User: What chemical problem does this site on ribosomal protein uL18 from Fokinia pose for a binder?

Reply: The site is mostly a set of strands, where greasy and aromatic side chains lie among polar ones. A helical minibinder has to cover the former while leaving the latter with hydrogen-bond partners or water. All structures and outcomes here are computed, with effects drawn from comparing predicted interfaces, and nothing is measured.

User: These are the sequences.

Target: MINRKRRAARTRVRMKLHNKSNRMRMTVFISNCHIYSQVIDDTSGNVLLAASTLSMKADSSSKPNYSNAACAVRLGQEIAKKCKEASIEKIIFDKGAKRYHGVVKAFAESARSSGLDF

Starting binder: QNYFDKIDKIIKEILYRMRKIQKEKKLSKEEKRRIVKKLIVEEFKKNGFSPNEESQQFQFVLSIILDELQ

Here is the predicted structure of the unmutated complex.
């Protein structure tokens, strides 16, 4: 039997979902050479999770640019995995002023396909 | 200069310096955070950015670097 404390907690969560989304915010930032992502709790202002293409390695290619669709797909998978490990499933995707295409779209579609709800 | 152009260099420079320090001694989570913050302040000043630790740009760089270092 769920005790009074658990029942009250579930009711509060349900009420918040009905009134407005209290989802974490997943950002994307695309520099000239890299892609960076964060998952932010706006109520606390804390960054809960982060991932980037900084640790990705290509072969000894002379192309040191990781802000491309293939790397975006890999990063989307990585950030979604981190979210799952932290029990975060529902987020708001914040692409800022960027258009939803190219690298931004590849990242977002990959994160969504890997289990994030947005 | 373009913020997008400078930020990659700033992050990579700080990571390089932190990895050298970590080779020489073991750092606690708190020590890593403290040193990284100092390095961000230095690099931001060098590159014409505000070193305000409460700014979104500062917190962005801090979180990325700490994630890379564990």
């Amino acid at each position: 039997m769920i005790n009074r404390k658990r029942r009250a907690a579930r009711t509060r969560v349900r009420m918040k979902l009905h009134n407005k989304s209290n989802r974490m915010r997943m950002t994307v930032f695309i520099s000239n050479c890299h892609i960076y992502s964060q998952v932010i709790d706006d109520t606390s202002g804390n960054v809960l999770l982060a991932a980037s293409t900084l640790s990705m390695k290509a072969d000894s290619s002379s192309k040191p640019n990781y802000s491309n669709a293939a790397c975006a797909v890999r990063l989307g998978q990585e950030i979604a995995k981190k979210c799952k490990e932290a029990s975060i499933e529902k987020i708001i995707f914040d692409k800022g002023a960027k258009r939803y295409h190219g690298v931004v779209k590849a990242f977002a579609e990959s994160a969504r396909s890997s289990g994030l709800d947005f | 200069q373009n913020y997008f152009d400078k930020i990659d260099k700033i992050i990579k420079e700080i990571l390089y310096r932190m990895r050298k320090i970590q080779k020489e001694k073991k750092l606690s989570k708190e020590e890593k955070r403290r040193i990284v913050k100092k390095l961000i302040v230095e690099e931001f000043k060098k590159n014409g950015f505000s070193p305000n630790e409460e700014s979104q740009q500062f917190q962005f760089v801090l979180s990325i670097i700490l994630d890379e270092l564990q």

Each variant mutates the baseline, the best binder so far. What happens with glutamate in place of Gln59 and tryptophan in place of Phe60?

Reply: A large predicted loss, with no reliable pose. In the binder's third helix, Gln59 only grazes target Gln38, while Phe60 rests against target Phe29, Tyr36 and Gln38. The bigger ring may not fit, but the new charge could also matter.

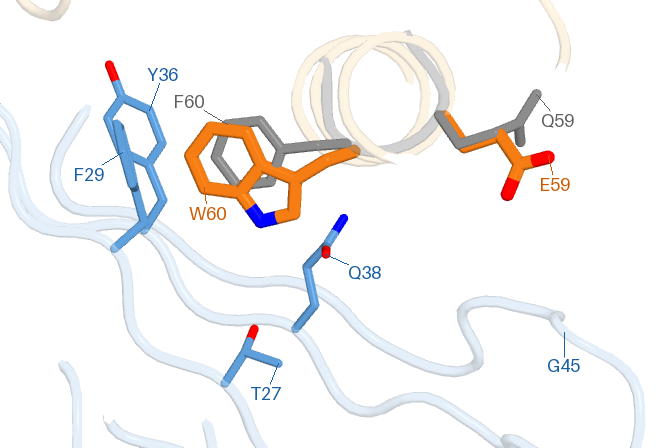
Trp60 and Glu59 overlaid on the earlier pose near target Phe29, Tyr36 and Gln38, with old side chains gray, new ones orange and target residues blue. The close-ups each come from a single predicted structure, whose polar contacts are dashed; the text goes by what most predictions agree on, which may be fewer bonds.

User: What about methionine in place of Phe4 and tryptophan in place of Glu68?

Reply: This is a predicted gain, and both enter the baseline. In the first helix, Met4 keeps the contacts with target Phe29 and Ser31 and adds Ile30 and Tyr36. Trp68 gives up a hydrogen bond to target Ser52 but lies against Leu54 and Ser55. Either the flexible chain or the broad ring could be improving the packing.

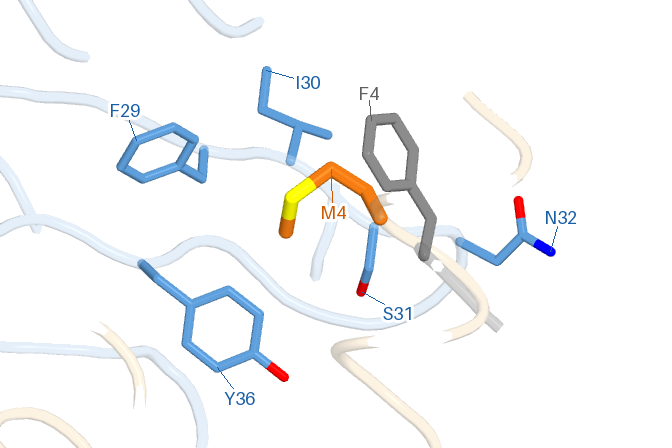
Methionine in place of Phe4, with target Phe29, Ile30, Ser31 and Tyr36.

User: And valine in place of Ile11, with tyrosine in place of Phe60?

Reply: The predicted loss is large, and no dependable pose emerges. Binder Ile11 normally touches target Tyr36 and Leu54, so both mutations alter side chains beside Tyr36. This variant cannot separate their effects.

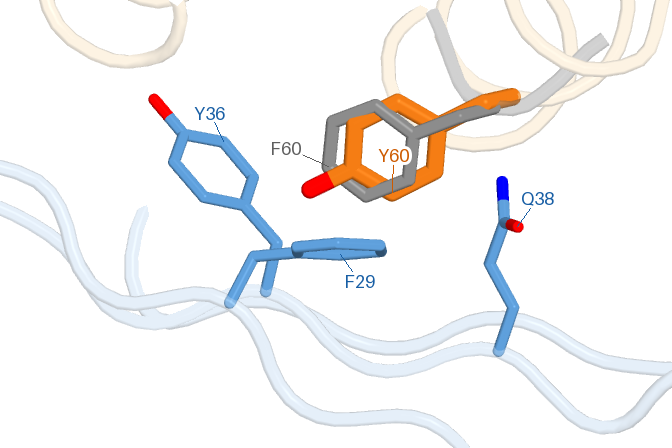
Tyrosine in place of Phe60, with target Phe29, Tyr36 and Gln38.

User: Suppose valine in place of Ile11 comes with methionine in place of Phe60.

Reply: That gives a predicted loss. Val11 still reaches target Leu54, and Met60 still meets Phe29 and Gln38, but both let go of Tyr36. The shorter branch and missing ring probably leave that tyrosine less well covered.

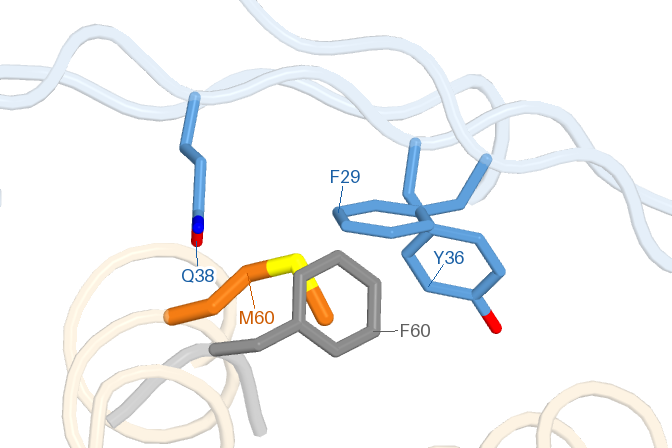
Methionine in place of Phe60, with target Phe29, Tyr36 and Gln38.

User: What does tyrosine in place of Phe60 do alone?

Reply: It causes a large predicted loss by itself, leaving no trustworthy pose. The only addition is a hydroxyl, which suggests that the spot by target Phe29, Tyr36 and Gln38 lacks either room or a partner for it.

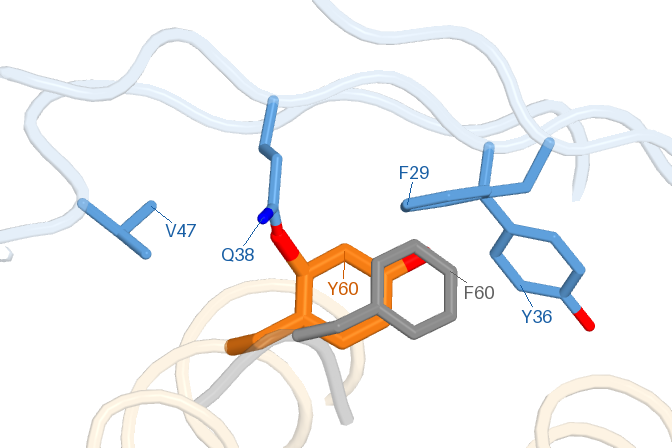
Tyrosine in place of Phe60, with target Phe29, Tyr36, Gln38 and Val47.

User: How does leucine in place of Ser63 fare?

Reply: It brings a predicted gain and joins the baseline. This third-helix serine hydrogen-bonds to target Gln38 and touches Val47. Leucine trades the bond for contact with Val47, Leu49 and Ala50, and burying those nonpolar groups likely repays the cost. Binder Gln59 also picks up a hydrogen bond to the target's Val47 backbone.

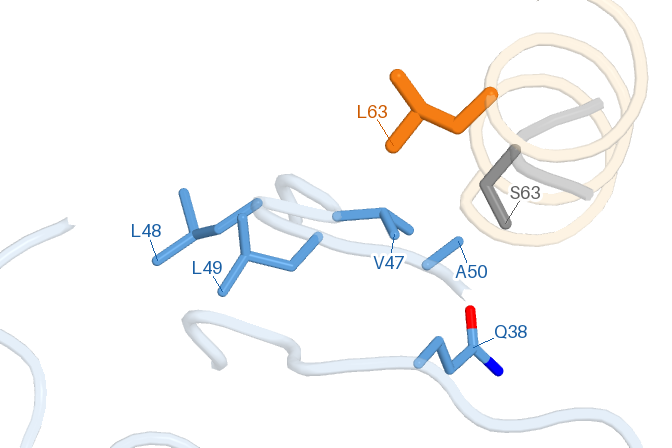
Leucine in place of Ser63, with target Gln38, Val47, Leu49 and Ala50.

User: What about histidine in place of Gln1 and phenylalanine in place of Gln56?

Reply: Together they produce a large predicted loss. At the binder's tip, His1 loses glutamine's hydrogen bond to the backbone of target Ile30. In the third helix, Phe56 extends the contact with target Val47 to Ile40 and Gly45. More contact need not mean a better fit, though neither mutation can be singled out.

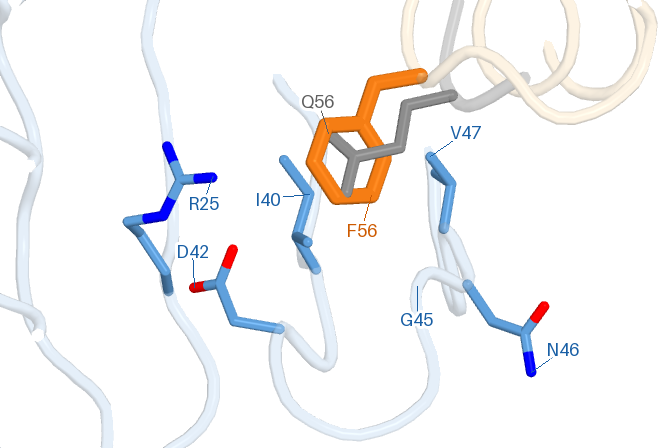
Phenylalanine in place of Gln56, with target Ile40, Gly45 and Val47.

User: And arginine in place of Tyr16, with lysine in place of Asn52?

Reply: The pair yields a predicted gain and is carried forward. Neither binder position, one in the first helix and one in a loop, touches the target steadily before or after. Binder Gln59 gains a hydrogen bond to target Asn46, but the contacts offer no direct explanation.

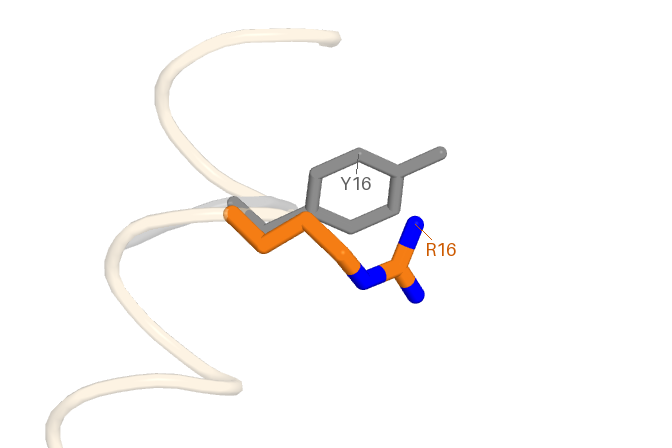
Arginine in place of Tyr16, with no target residue close enough to draw.

User: What follows from methionine in place of Gln59 and phenylalanine in place of Leu63?

Reply: A large predicted loss. Methionine cannot keep glutamine's hydrogen bonds to target Asn46 and the Val47 backbone, and merely brushes Gln38. Phe63 retains target Val47 but loses Leu49 and Ala50, perhaps because a flat ring nestles less well than leucine. Either could be responsible.

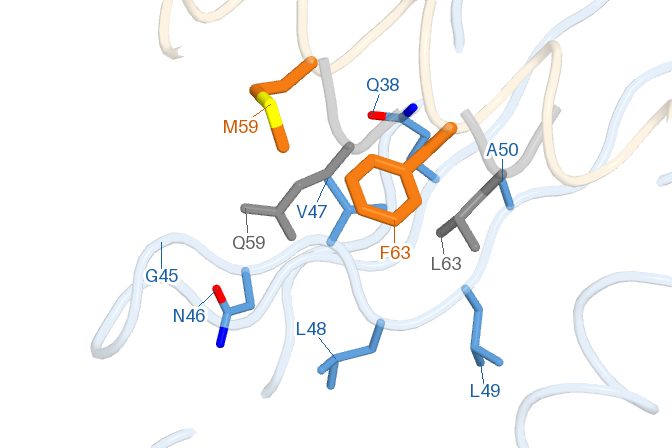
Phe63 and Met59, with target Asn46, Val47, Leu49 and Ala50.

User: What about glycine in place of Asp8 and arginine in place of Ile64?

Reply: The result is a large predicted loss, without a credible pose. Binder Asp8 hydrogen-bonds to target Tyr36, and Ile64 sits against Tyr36, Ala50, Ala51 and Ser52. Glycine removes that bond and may loosen the first helix, while arginine brings bulk and charge to a largely nonpolar spot.

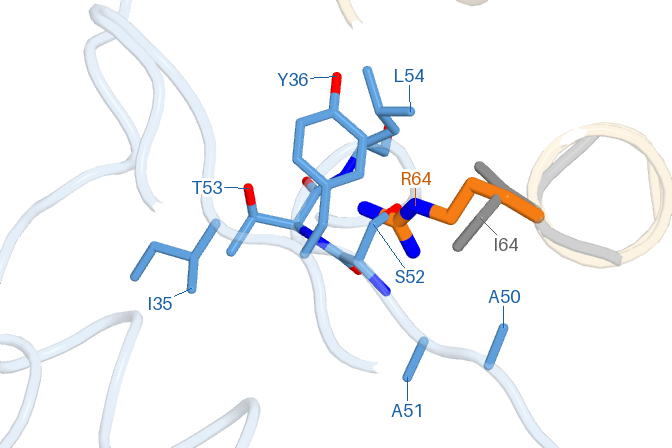
Arginine in place of Ile64, overlaid on the earlier pose by target Tyr36, Ala50, Ala51 and Ser52.

User: And lysine in place of Gln56, with alanine in place of Ile64?

Reply: Again the predicted loss is large and the pose uncertain. Alanine is probably too small to fill isoleucine's space beside target Tyr36. However, lysine also puts a charge where glutamine meets target Gly45 and Val47, so the cause stays open.

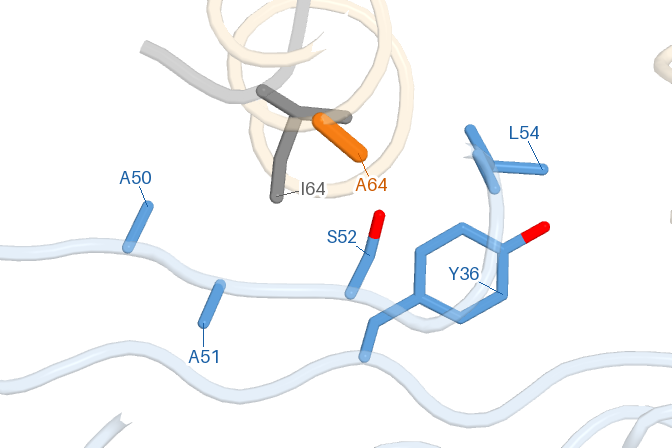
Alanine in place of Ile64, with target Tyr36, Ala50, Ala51 and Ser52.

User: What happens with proline in place of both Leu63 and Asp67?

Reply: There is a large predicted loss, and no convincing pose remains. Proline lacks the backbone hydrogen a helix needs, so two may well distort the third helix. They also remove leucine's nonpolar packing and aspartate's salt bridge to target Lys82.

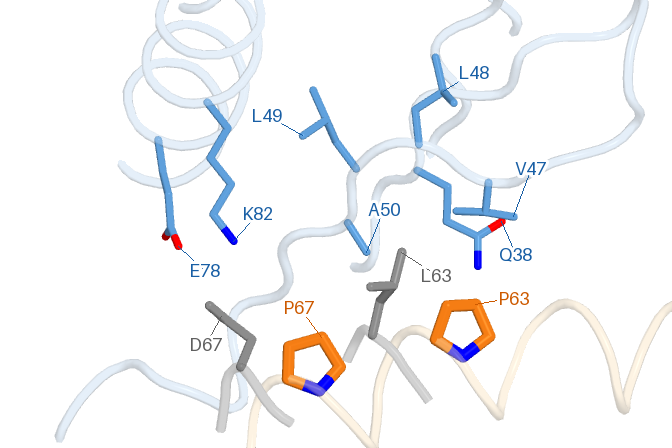
Pro63 and Pro67, with target Val47, Leu49, Ala50, Glu78 and Lys82.

User: How about isoleucine in place of Lys32 and lysine in place of Leu63?

Reply: This comes out as a predicted loss. Binder position 32, in the second helix, stays clear of the target. Lys63 keeps leucine's partners and adds target Leu48, but carries a charge into nonpolar surroundings. That is the likelier cause, although it is not isolated.

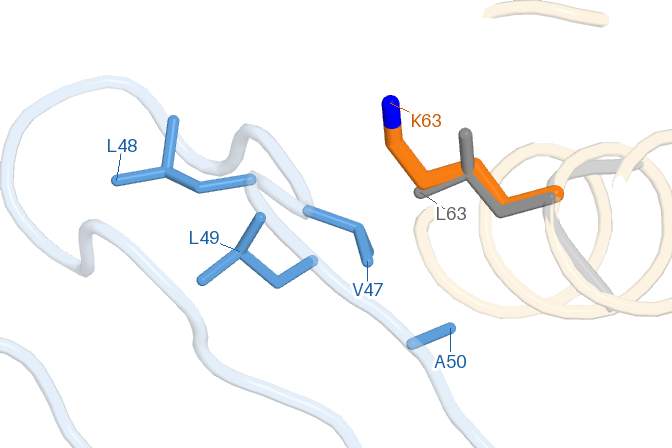
Lysine in place of Leu63, with target Val47, Leu48, Leu49 and Ala50.

User: What does methionine in place of Phe60 do alone?

Reply: It leads to a predicted loss. In this baseline the ring touches target Tyr36, Gln38 and Ala50, and methionine keeps only the first two. Since tyrosine also loses ground, the site seems to favor phenylalanine's particular shape and nonpolar edge.

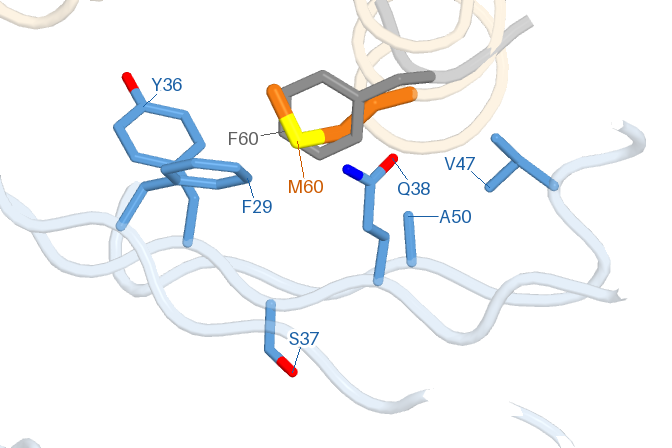
Methionine in place of Phe60, with target Tyr36, Gln38 and Ala50.

User: And serine in place of Leu15?

Reply: The prediction is essentially unchanged, and the baseline keeps leucine. This first-helix residue leans on target Leu54, which serine hardly reaches, so that contact appears to contribute little.

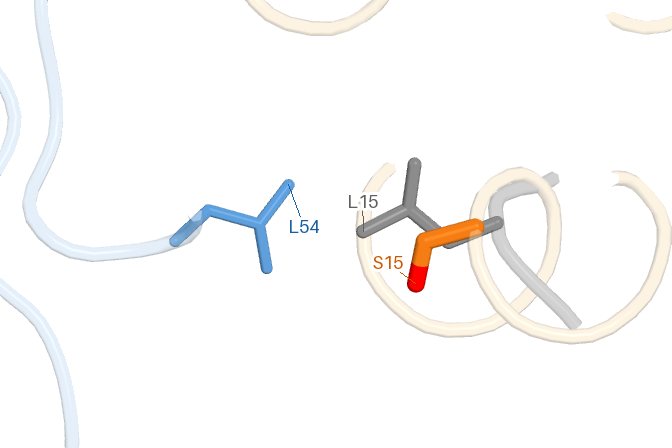
Serine in place of Leu15, with target Leu54.

User: What about asparagine in place of Asp5 and alanine in place of Val36?

Reply: They give a predicted gain, and both are kept. Binder residue 5 only skims target Phe29 in either form, and binder residue 36, in the second helix, has no lasting target contact. One removes a charge and the other suits helices better, but the contacts do not account for the gain.

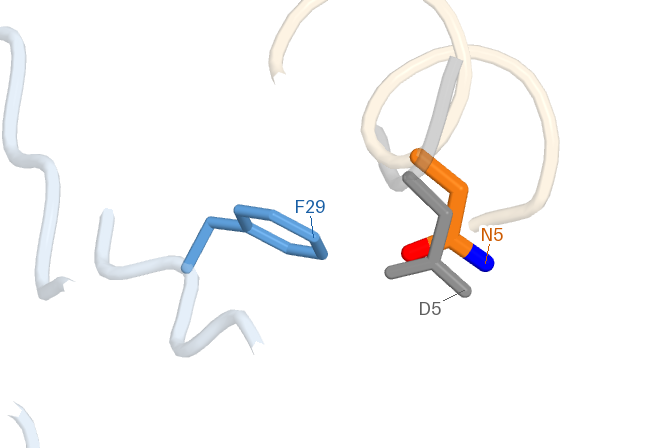
Asparagine in place of Asp5, with target Phe29.

User: What if tyrosine in place of Asn47 accompanies methionine in place of Phe60?

Reply: A large predicted loss follows. Binder residue 47, in the second helix, makes no steady target contact either way. Met60 again loses target Ala50, and binder Gln56 drops its hydrogen bond to the target's Gly45 backbone. Methionine probably contributes, but the tyrosine's share is unclear.

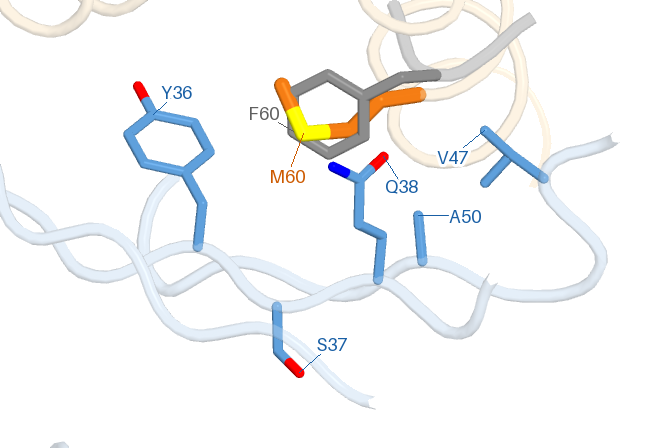
Methionine in place of Phe60, with target Tyr36, Gln38, Val47 and Ala50.

User: And lysine in place of Ser55, with methionine in place of Phe60?

Reply: Here too the predicted loss is large. The binder's loop serine stays off the target, and lysine just grazes target Ser44 and Asn46. Met60 holds Tyr36 and Gln38 without Ala50. These modest changes leave the size of the loss unexplained.

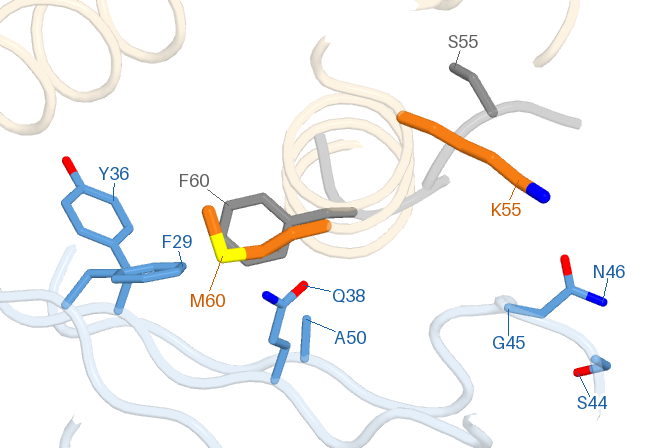
Met60 and Lys55, with target Tyr36, Gln38, Ser44, Asn46 and Ala50.

User: What about aspartate in place of Ser50, with methionine in place of Phe60?

Reply: That is a large predicted loss. Binder residue 50 lies in a loop and never settles against the target. Met60 now meets target Phe29 and Gln38, leaving Tyr36 and Ala50, and binder Ile64 also loses Ala50. The central packing seems disturbed, though aspartate may play an indirect part.

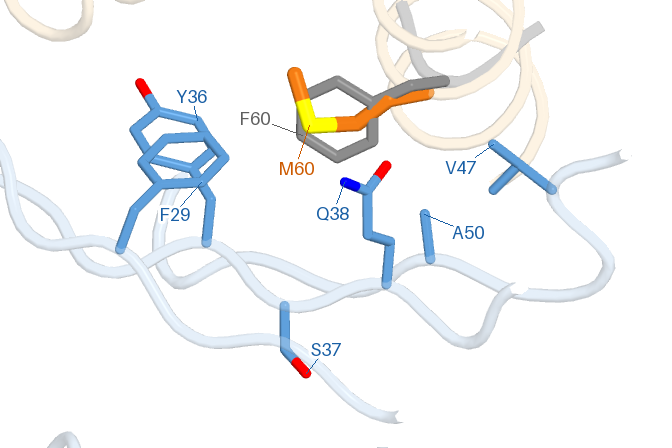
Methionine in place of Phe60, with target Phe29, Tyr36, Gln38 and Ala50.

User: Which design is best overall?

Reply: The one carrying Met4, Asn5, Arg16, Ala36, Lys52, Leu63 and Trp68. It shows a large predicted gain over the start, with a confidently modelled interface.

Its sequence is: QNYMNKIDKIIKEILRRMRKIQKEKKLSKEEKRRIAKKLIVEEFKKNGFSPKEESQQFQFVLLIILDWLQ

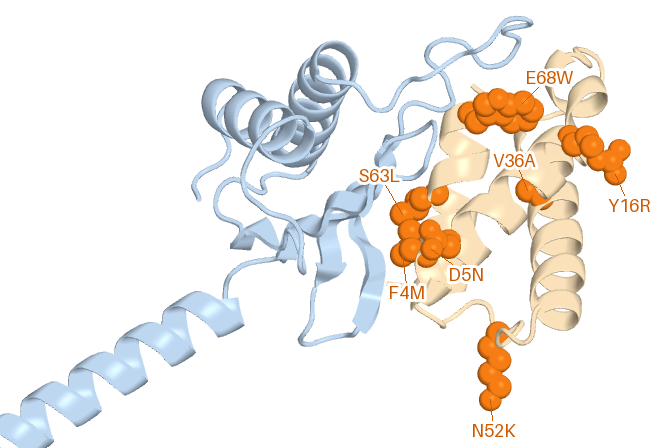
The whole final complex, with the target pale blue, the binder pale orange and side chains that differ from the start as orange spheres.

User: So what does this target want from a binder?

Reply: The predictions favor a nonpolar core on the third helix: phenylalanine at 60 against target Tyr36, Gln38 and Ala50, and leucine at 63 against Val47, Leu49 and Ala50. These two have the clearest support, from single mutations. Binder Ile11 and Ile64 also cover target Tyr36, while Met4 meets target Phe29 and Trp68 meets Leu54, though none is tested alone.

Around that core, the favored design has polar partners: binder Asp8 for target Tyr36, Gln56 for the Gly45 backbone, Gln59 for Asn46 and the Val47 backbone, and Asp67 for Lys82, despite Glu78 nearby. Binder position 15 tolerates serine.

The predictions argue against tyrosine or methionine at binder position 60. On the weaker evidence of paired mutations, they also disfavor tryptophan there, a ring or charge at 63, smaller side chains at 11 or 64, arginine at 64, and prolines in the third helix.